# Mutations in an antibody Fv against a Polaribacter acetyltransferase

The target was an acetyltransferase (GNAT) domain-containing protein from Polaribacter.

Target sequence: MIVKAVISDAEKLSEIAMQSKAVWGYSNDGLETWREDLTITPKIFDENYICKYVLDSKIVGFYVLNNSNLDVYILEFLFIDPNYIEKGIGHELLLNAIAISKKAKRLQVLSDPNAEAFYTKYGFKVIDNIKSSIPGRLLPKMELQLR

Starting Fv, with the heavy (H:) and light (L:) chains each numbered sequentially: VH: QVQLVQSGAEVKKPGSSVKVSCKASGGTDILLIISWVRQAPGQGLEWMGWILIRTGLANYAQKFQGRVIITADESSNTAYMELNSLKSEDTAVYYCAKLELKVSPDNPGDFEKALDIWGQGTMVTVSS VL: DIVLTQTPLSLPVSLGDQASISCRSSQSLVDSDGNAYLHWYLQKPGQSPKLLIYKVSNRASGVPDRFSGSGSGTDFTLKISRVEAEDLGVYFCSQTLLGFRQTFGAGTKLELK

A model of the two together, with the target as the first chain:
């Protein structure tokens, strides 16, 4: 079930984000570099629309959607608990985020390189490449036309 | 006002293949998802898979994995279901149906995932 | 896979009767917010199935208010307060708990005595 997240979820959402990144085999030092960026803060709740996926009374995934620009929404985060990958939860969260975004003209995401193929399946196209905090690594900036 | 119109009835021999079409009309949606469901005579409903028309992304029921191929032509808003190596037990009415994804920001859990619009059905008869 | 068990498989009625159809899931379809992805379809003779109720209790567009759905956890019920001739046919419950995978109950045939 997809529902709006509440501030008391912040620690669990942050844990999911870190666990999801860890699946890609990043070093502990690399993961610590991103810990602050992956921490879900009260400011993030104030500035974004946040939904969680609840299964068996557990949070198993979430997304963070910035809708401050009426024409261009930004999918800031989309993370799944690694133990629940391959159950269609990622598909459902992304389609929900797209459906919520239908009032906008475009939906953008700054994708992990490992996730580019996932977003491409939904019609997102690369529009730019952004420097990562890791030297030599580029992050695809992707966009889905909605209207 | 989306409408789904399927191709006509078919009679097939065992071991052959069938390809049923499903054309969506009356609306364009970026999230047009078509599910395929079959019903053997006097039996219940059996889900086969779904496809996202815009991208051709498809997913299959485990029972049909390896025998069913679901495809789409975005330019014509048409989904296709191809079932290979037909047997007499594949005799059924094959339906396409639209999966509903309406939500609102206030109620994201209103994400229905129900089949709200159904095609008329395509009878496929497998006999020697 | 999630198994849905419908009872009864056949429900003889007279017009004007109240009817009640049960659907039991092999696992919970309800999350912590009380919502569940349990749906009801009616297939009239010679027709395609049509959506009646989505997410337990929400009537689809054009469905009369004599149809109501209820339940939670693993046990769900469809009620018809006053059966009319147009209500005859086979009723299916369905679930979409994870992803867009669907399973269906075996159906309940609502028919005249």
């Amino acid at each position: 079930m997809i529902v709006k997240a509440v501030i008391s979820d912040a620690e669990k959402l942050s844990e999911i984000a870190m666990q999801s990144k860890a699946v890609w085999g990043y070093s502990n030092d690399g993961l610590e570099t991103w810990r602050e960026d992956l921490t879900i803060t009260p400011k993030i709740f104030d500035e974004n629309y946040i939904c969680k996926y609840v299964l068996d009374s557990k949070i198993v995934g979430f997304y963070v959607l910035n809708n401050s620009n009426l024409d261009v929404y930004i999918l800031e985060f989309l993370f799944i608990d690694p133990n629940y990958i391959e159950k269609g939860i990622g598909h459902e969260l992304l389609l929900n985020a797209i459906a919520i975004s239908k009032k906008a003209k475009r939906l953008q995401v700054l994708s992990d390189p490992n996730a580019e193929a996932f977003y491409t399946k939904y019609g997102f196209k690369v529009i730019d490449n952004i420097k990562s905090s890791i030297p030599g690594r580029l992050l695809p900036k992707m966009e889905l036309q909605l209207r | 006002q989306v409408q789904l119109v399927q191709s006509g009835a078919e009679v097939k021999k065992p071991g052959s293949s069938v390809k049923v079409s499903c054309k969506a009309s009356g609306g364009t949606d970026i999230l047009l998802i078509i599910s395929w469901v079959r019903q053997a005579p006097g039996q219940g409903l059996e889900w086969m898979g779904w496809i996202l028309i815009r991208t051709g992304l498809a997913n299959y029921a485990q029972k049909f994995q390896g025998r069913v191929i679901i495809t789409a032509d975005e330019s014509s808003n048409t989904a296709y279901m191809e079932l290979n190596s037909l047997k007499s037990e594949d005799t059924a009415v094959y339906y396409c149906a639209k999966l509903e994804l309406k939500v609102s920001p206030d109620n994201p859990g209103d994400f229905e995932k129900a089949l709200d619009i159904w095609g008329q059905g395509t009878m496929v008869t497998v006999s020697s | 896979d999630i198994v849905l068990t419908q009872t009864p498989l056949s429900l003889p009625v007279s017009l004007g009767d109240q009817a009640s159809i049960s659907c039991r899931s092999s696992q919970s379809l309800v999350d912590s917010d009380g919502n569940a992805y349990l749906h009801w379809y009616l297939q009239k003779p010679g027709q395609s199935p049509k959506l009646l109720i989505y997410k337990v209790s929400n009537r689809a567009s054009g469905v009369p208010d004599r149809f109501s759905g209820s339940g939670s956890g693993t046990d769900f019920t469809l009620k018809i307060s006053r059966v009319e001739a147009e209500d005859l046919g086979v009723y299916f419950c369905s679930q979409t708990l994870l992803g867009f995978r669907q399973t269906f109950g075996a159906g309940t045939k609502l028919e005249l005595k």

All structures and binding outcomes here were predicted by a model, and none was measured experimentally.

1. H:K113S, in CDR-H3, ranked lower than the starting design. H:Lys113 had lain against target Glu92, on a helix, and formed a salt bridge with it. With serine there, the Fv could not be placed reliably on the target. A short, neutral side chain cannot replace that charge pair, which probably explained the loss. The starting sequence remained the working design.

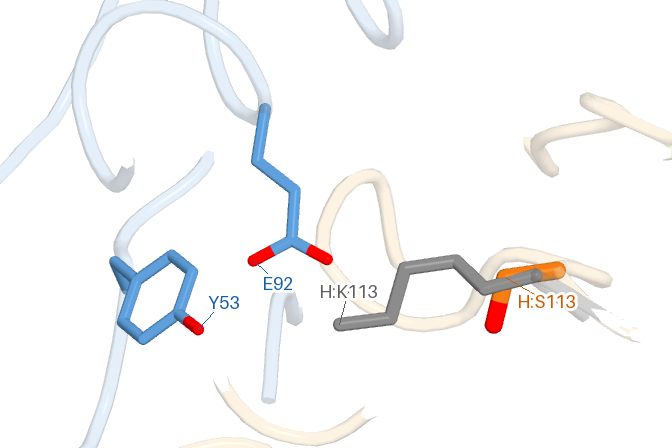
H:K113S laid onto the earlier pose near target Tyr53 and Glu92, with the old side chain gray, the new one orange and target residues blue. Dashes in these pictures mark polar contacts in a single prediction; the text counts only contacts that most of the models share.

2. L:L98I, in CDR-L3, was predicted to strengthen binding and entered the working design. Both leucine and isoleucine rested against target Leu55, so the contacts did not explain the gain. Moving the branch closer to the backbone may have improved the fit on this hydrophobic strand residue.

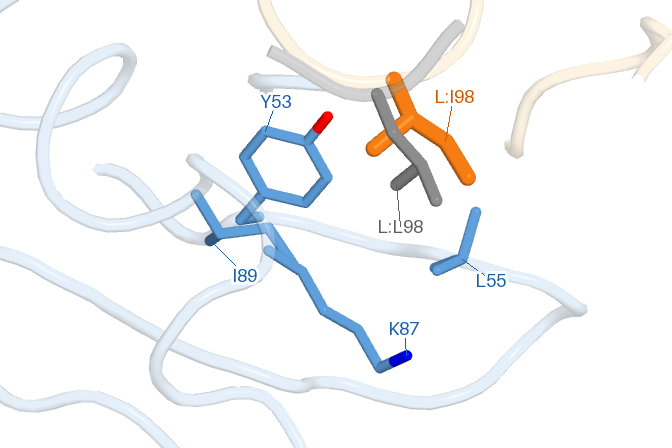
L:L98I beside target Tyr53, Leu55, Lys87 and Ile89.

3. The design pairing H:L31A in CDR-H1 with H:L57P in CDR-H2 was far inferior by the score and was dropped. H:Leu31 had covered target Ile98, Ala99 and Lys102, while H:Leu57 had leaned on target Lys121 and Tyr122. No dependable complex emerged for the mutant. Alanine removes much of a hydrophobic contact and proline constrains the backbone, so either could have been responsible.

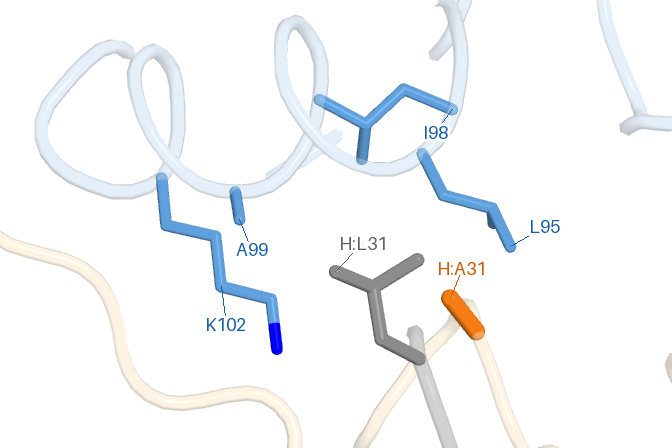
H:L31A with target Leu95, Ile98, Ala99 and Lys102.

4. H:F111W in CDR-H3 and L:D33N in CDR-L1 together left the ranking about the same. H:Phe111 had touched target Glu92, Leu95 and Asn96, and tryptophan kept only the latter two. L:Asp33 had grazed target Met1 and Val3, whereas asparagine settled against Val3. Elsewhere, packing was lost between H:Leu57 and target Lys121, H:Lys113 and target Glu92, and L:Ile98 and target Leu55. Gains and losses may have cancelled, and neither mutation was kept.

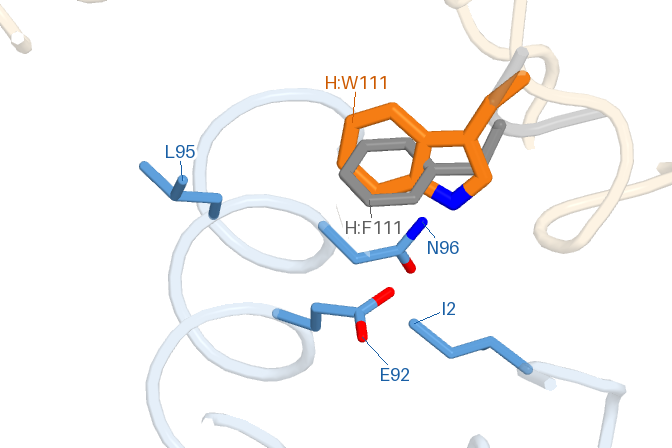
H:F111W among target Ile2, Glu92, Leu95 and Asn96.

5. H:T55Q in CDR-H2 with H:P105D in CDR-H3 was expected to hurt binding greatly. H:Thr55 had hydrogen-bonded to the backbone of target Lys121 and nestled against that residue and Tyr122. H:Pro105 had made a backbone hydrogen bond to target Tyr49 and touched Ile100. The new binding mode was uncertain. Glutamine may have been too long for the threonine's bond, or aspartate may have loosened the loop and brought charge to a nonpolar surface. The pair was discarded.

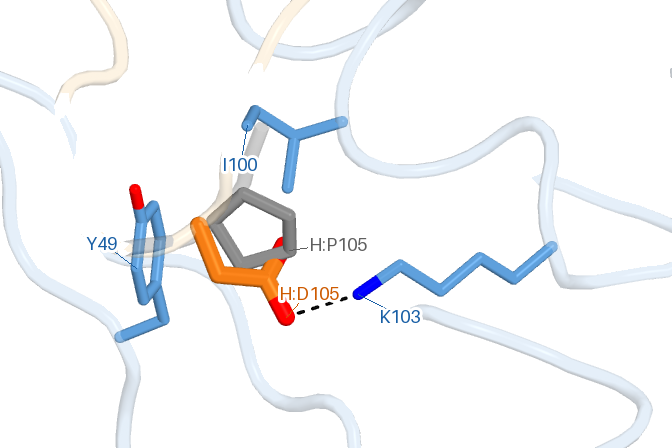
H:P105D near target Tyr49, Ile100 and Lys103.

6. With H:L52Q and H:L57W, both in CDR-H2, the design ranked much lower and was set aside. H:Leu52 had only brushed target Tyr122, while H:Leu57 had sat against both Lys121 and Tyr122. The prediction gave no trustworthy new contacts. Crowding by tryptophan was a plausible cause, as was the loss of a hydrophobic side chain beside the tyrosine ring.

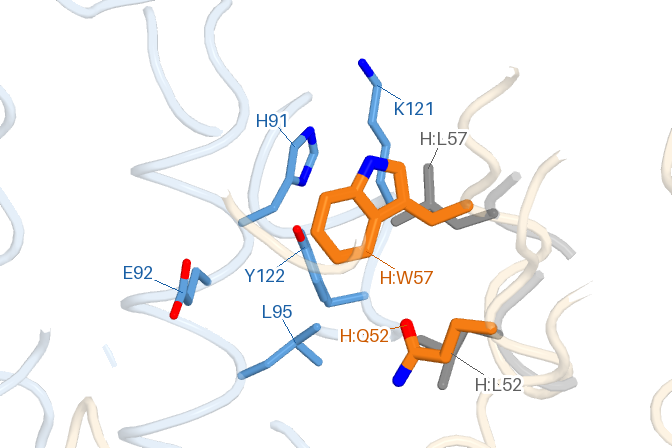
H:L57W and H:L52Q superposed on the earlier pose, with target His91, Leu95, Lys121 and Tyr122.

7. H:I30H, in CDR-H1, was predicted to weaken binding. Isoleucine had lain against target Leu144. Histidine instead touched target Leu146 and hydrogen-bonded to the backbone of Gln145, and L:Leu97 picked up a contact with target Met1. The added bond apparently did not repay the cost of putting a polar ring on a leucine-rich patch, so H:Ile30 stayed.

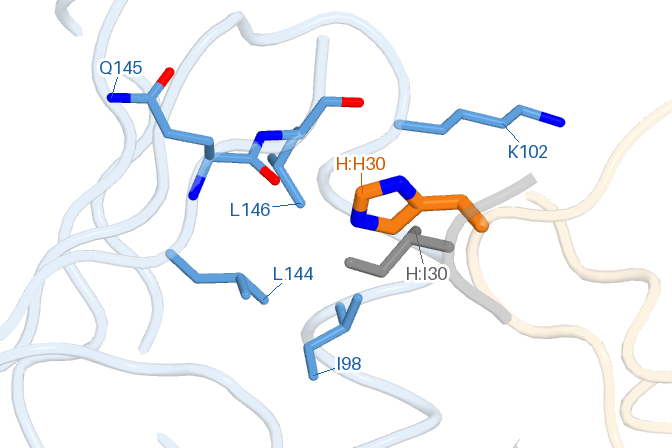
H:I30H beside target Ile98, Leu144, Gln145 and Leu146.

8. Combining H:L57D in CDR-H2, H:L101S and H:S104A in CDR-H3, and L:L97V in CDR-L3 gave a design far inferior by the score. Of the original residues, only H:Leu57 had made firm contact, with target Lys121 and Tyr122. H:Leu101 had skimmed target Leu95 and Ala99, H:Ser104 target Tyr49 and Ile100, and L:Leu97 target Tyr53. The mutant's placement was unresolved. Replacing a packed leucine with a charge was a likely contributor, but was not isolated. None of the four was retained.

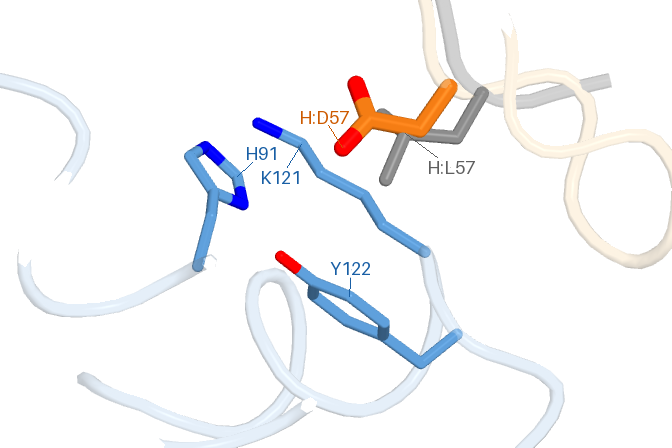
H:L57D overlaid on the earlier pose near target His91, Lys121 and Tyr122.

9. H:P108I, in CDR-H3, was predicted to weaken binding sharply. Proline had fitted against the target strand residues Val3, Lys4 and Cys51, while its backbone hydrogen-bonded to target Asn96 on a helix. Isoleucine yielded no convincing complex. Hydrophobicity alone seemed insufficient, perhaps because the compact ring both filled the site and held the loop in shape. The working design kept proline.

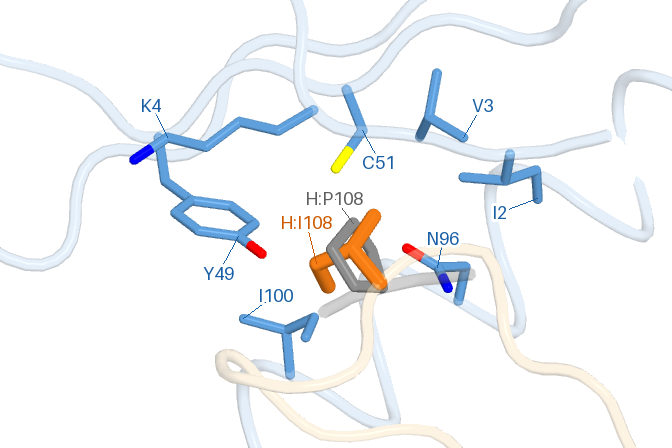
H:P108I among target Val3, Lys4, Cys51 and Asn96.

10. H:G109S, H:F111W and H:E112N in CDR-H3, together with L:V30L in CDR-L1, ranked higher, and all four joined the working design. H:Ser109 preserved glycine's backbone-to-backbone hydrogen bond with target Ile2. H:Trp111 kept phenylalanine's contacts with target Glu92, Leu95 and Asn96, reached Ala99, and hydrogen-bonded to Glu92, as an indole can and a phenyl ring cannot. Positions H:112 and L:30 had no steady target contact before or after. Elsewhere, H:Leu31 gained target Leu95, H:Leu57 gained target His91, and the backbone of L:Gly99 bonded to target Tyr53, while H:Ile30 lost target Leu144. Tryptophan could have contributed, but design 4 had carried it without a net gain.

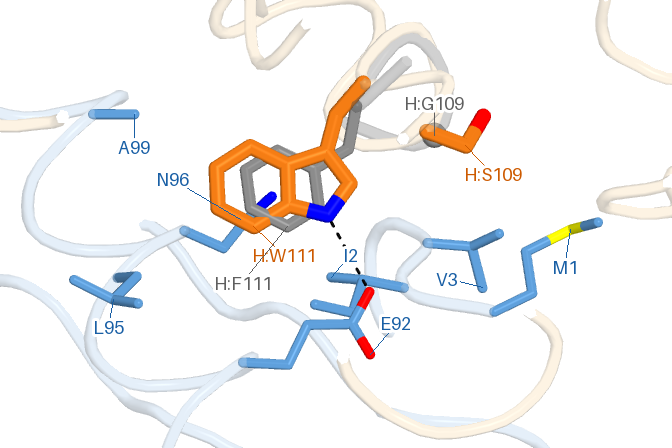
H:F111W and H:G109S with target Ile2, Glu92, Leu95, Asn96 and Ala99.

11. H:S109L, in CDR-H3, was expected to hurt severely and was not kept. Leucine lay against target Met1 and Val3, but serine's main-chain hydrogen bond with Ile2 was gone. So were the neighbouring bond from H:Pro108 to target Asn96 and the contacts of H:Ile30 with target Ile98 and H:Leu57 with target His91. Since glycine and serine had both allowed the backbone pairing, the larger side chain probably displaced the loop from the strand.

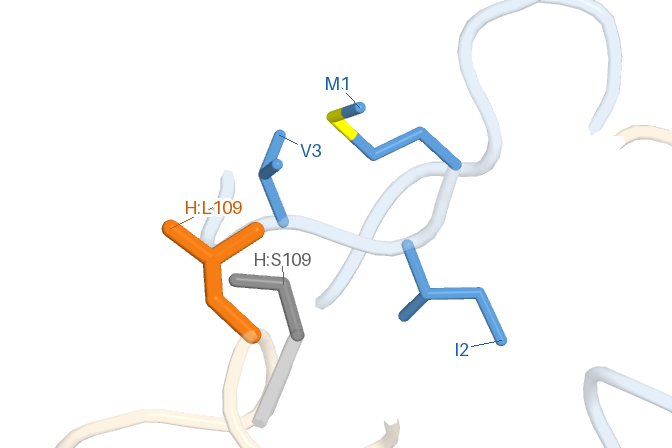
H:S109L beside target Met1, Ile2 and Val3.

12. The design carrying H:I53L and H:R54Y in CDR-H2 and H:E100L and H:W111F in CDR-H3 ranked far lower and was abandoned. H:Arg54 had hydrogen-bonded to the backbone of target Gln145, and H:Trp111 had bonded to target Glu92 while lying along its helix. H:Ile53 and H:Glu100 had lacked lasting target contacts, and the mutant could not be positioned with confidence. Phenylalanine had served at H:111 in earlier designs, so losing the arginine or altering the loops' internal support may also have mattered.

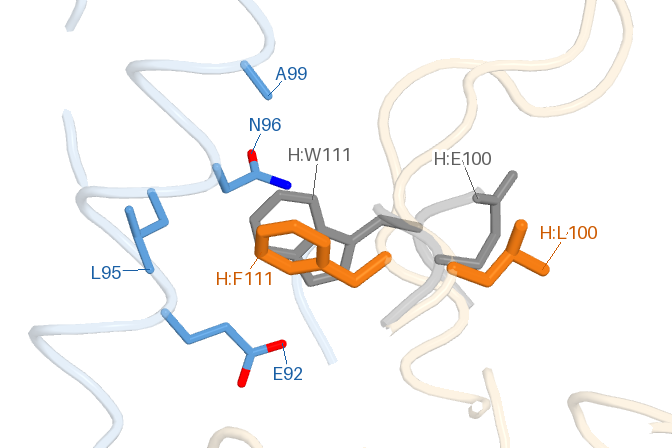
H:W111F and H:E100L laid onto the earlier pose, with target Glu92, Leu95, Asn96 and Ala99.

13. H:L57Y in CDR-H2 plus H:S104A in CDR-H3 was predicted to weaken binding greatly. H:Leu57 had contacted target His91, Lys121 and Tyr122, whereas H:Ser104 had scarcely reached target Tyr49 and Ile100. No reliable arrangement was found for the mutant. Tyrosine may have been too bulky, although the serine hydroxyl could have been supporting its own loop. The working design was unchanged.

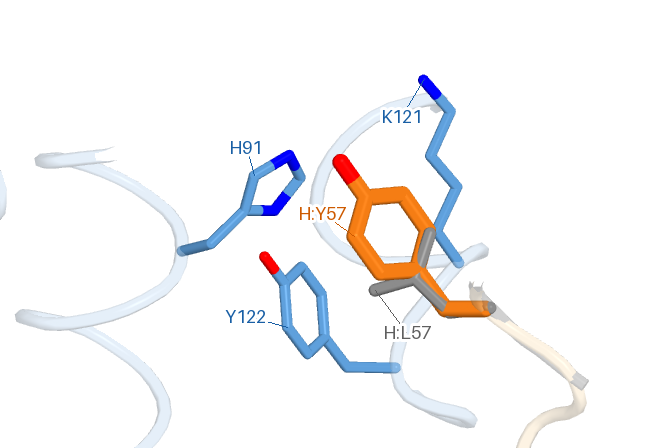
H:L57Y superposed on the earlier pose near target His91, Lys121 and Tyr122.

14. With H:K102E in CDR-H3 and L:D31E in CDR-L1, the design was superior by the score, and both were adopted. H:Lys102 had made no steady contact, but glutamate formed a salt bridge with the target's own Lys102, plausibly turning repulsion into attraction. L:Glu31 kept aspartate's contact with target Met1 and added a hydrogen bond to its backbone, perhaps through longer reach. H:Trp111 gained target Ile2, L:Ile98 gained target Gly88, and L:Phe100 gained target His91. H:Leu57 lost His91, and target Glu92 lost its hydrogen bond with H:Trp111 and its packing with H:Lys113, though the salt bridge remained. The two mutations' effects could not be separated.

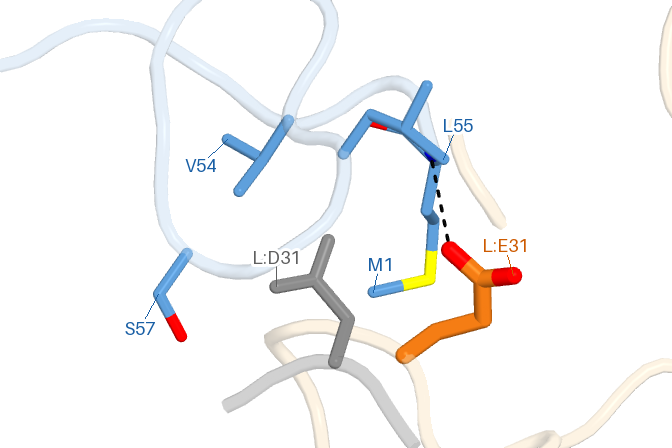
L:D31E near target Met1, Val54, Leu55 and Ser57.

Design 14 was the best overall, ranking far higher than the start, with a confidently predicted interface. It carried H:K102E, H:G109S, H:F111W, H:E112N, L:V30L, L:D31E and L:L98I.

Final sequence: VH: QVQLVQSGAEVKKPGSSVKVSCKASGGTDILLIISWVRQAPGQGLEWMGWILIRTGLANYAQKFQGRVIITADESSNTAYMELNSLKSEDTAVYYCAKLELEVSPDNPSDWNKALDIWGQGTMVTVSS VL: DIVLTQTPLSLPVSLGDQASISCRSSQSLLESDGNAYLHWYLQKPGQSPKLLIYKVSNRASGVPDRFSGSGSGTDFTLKISRVEAEDLGVYFCSQTLIGFRQTFGAGTKLELK

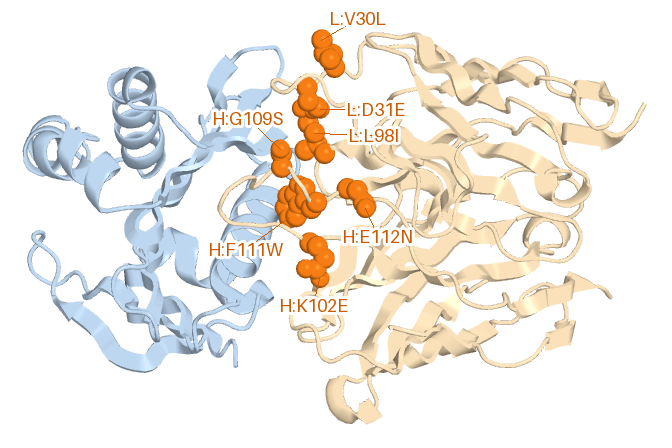
The whole final complex, with the target pale blue, the binder pale orange and side chains that differ from the start as orange spheres.

The predictions favored hydrophobic cover along the target helix from His91 to Lys102, supplied by H:Ile30, H:Leu31, H:Val103 and aromatic rings at H:111 and L:100. Complementary charges flanked it, with H:Lys113 facing target Glu92, and H:Asp29 and H:Glu102 facing target Lys102. At the target's N-terminal strand, they favored proline at H:108 and a small residue at H:109 that preserved backbone pairing with Ile2. Isoleucine was preferred to leucine at L:98, beside target Leu55. The best design also had hydrogen bonds to the target backbone from H:Arg54, H:Thr55 and L:Glu31, and one from the backbone of H:Pro105 to target Tyr49, though none was tested alone.

The clearest changes to avoid were bulk at H:109, loss of the proline at H:108 or the charge at H:113, and a polar ring at H:30. Keeping H:Leu57 against target Lys121 and Tyr122 also looked prudent, because every design that replaced it ranked far lower, although each carried other mutations too.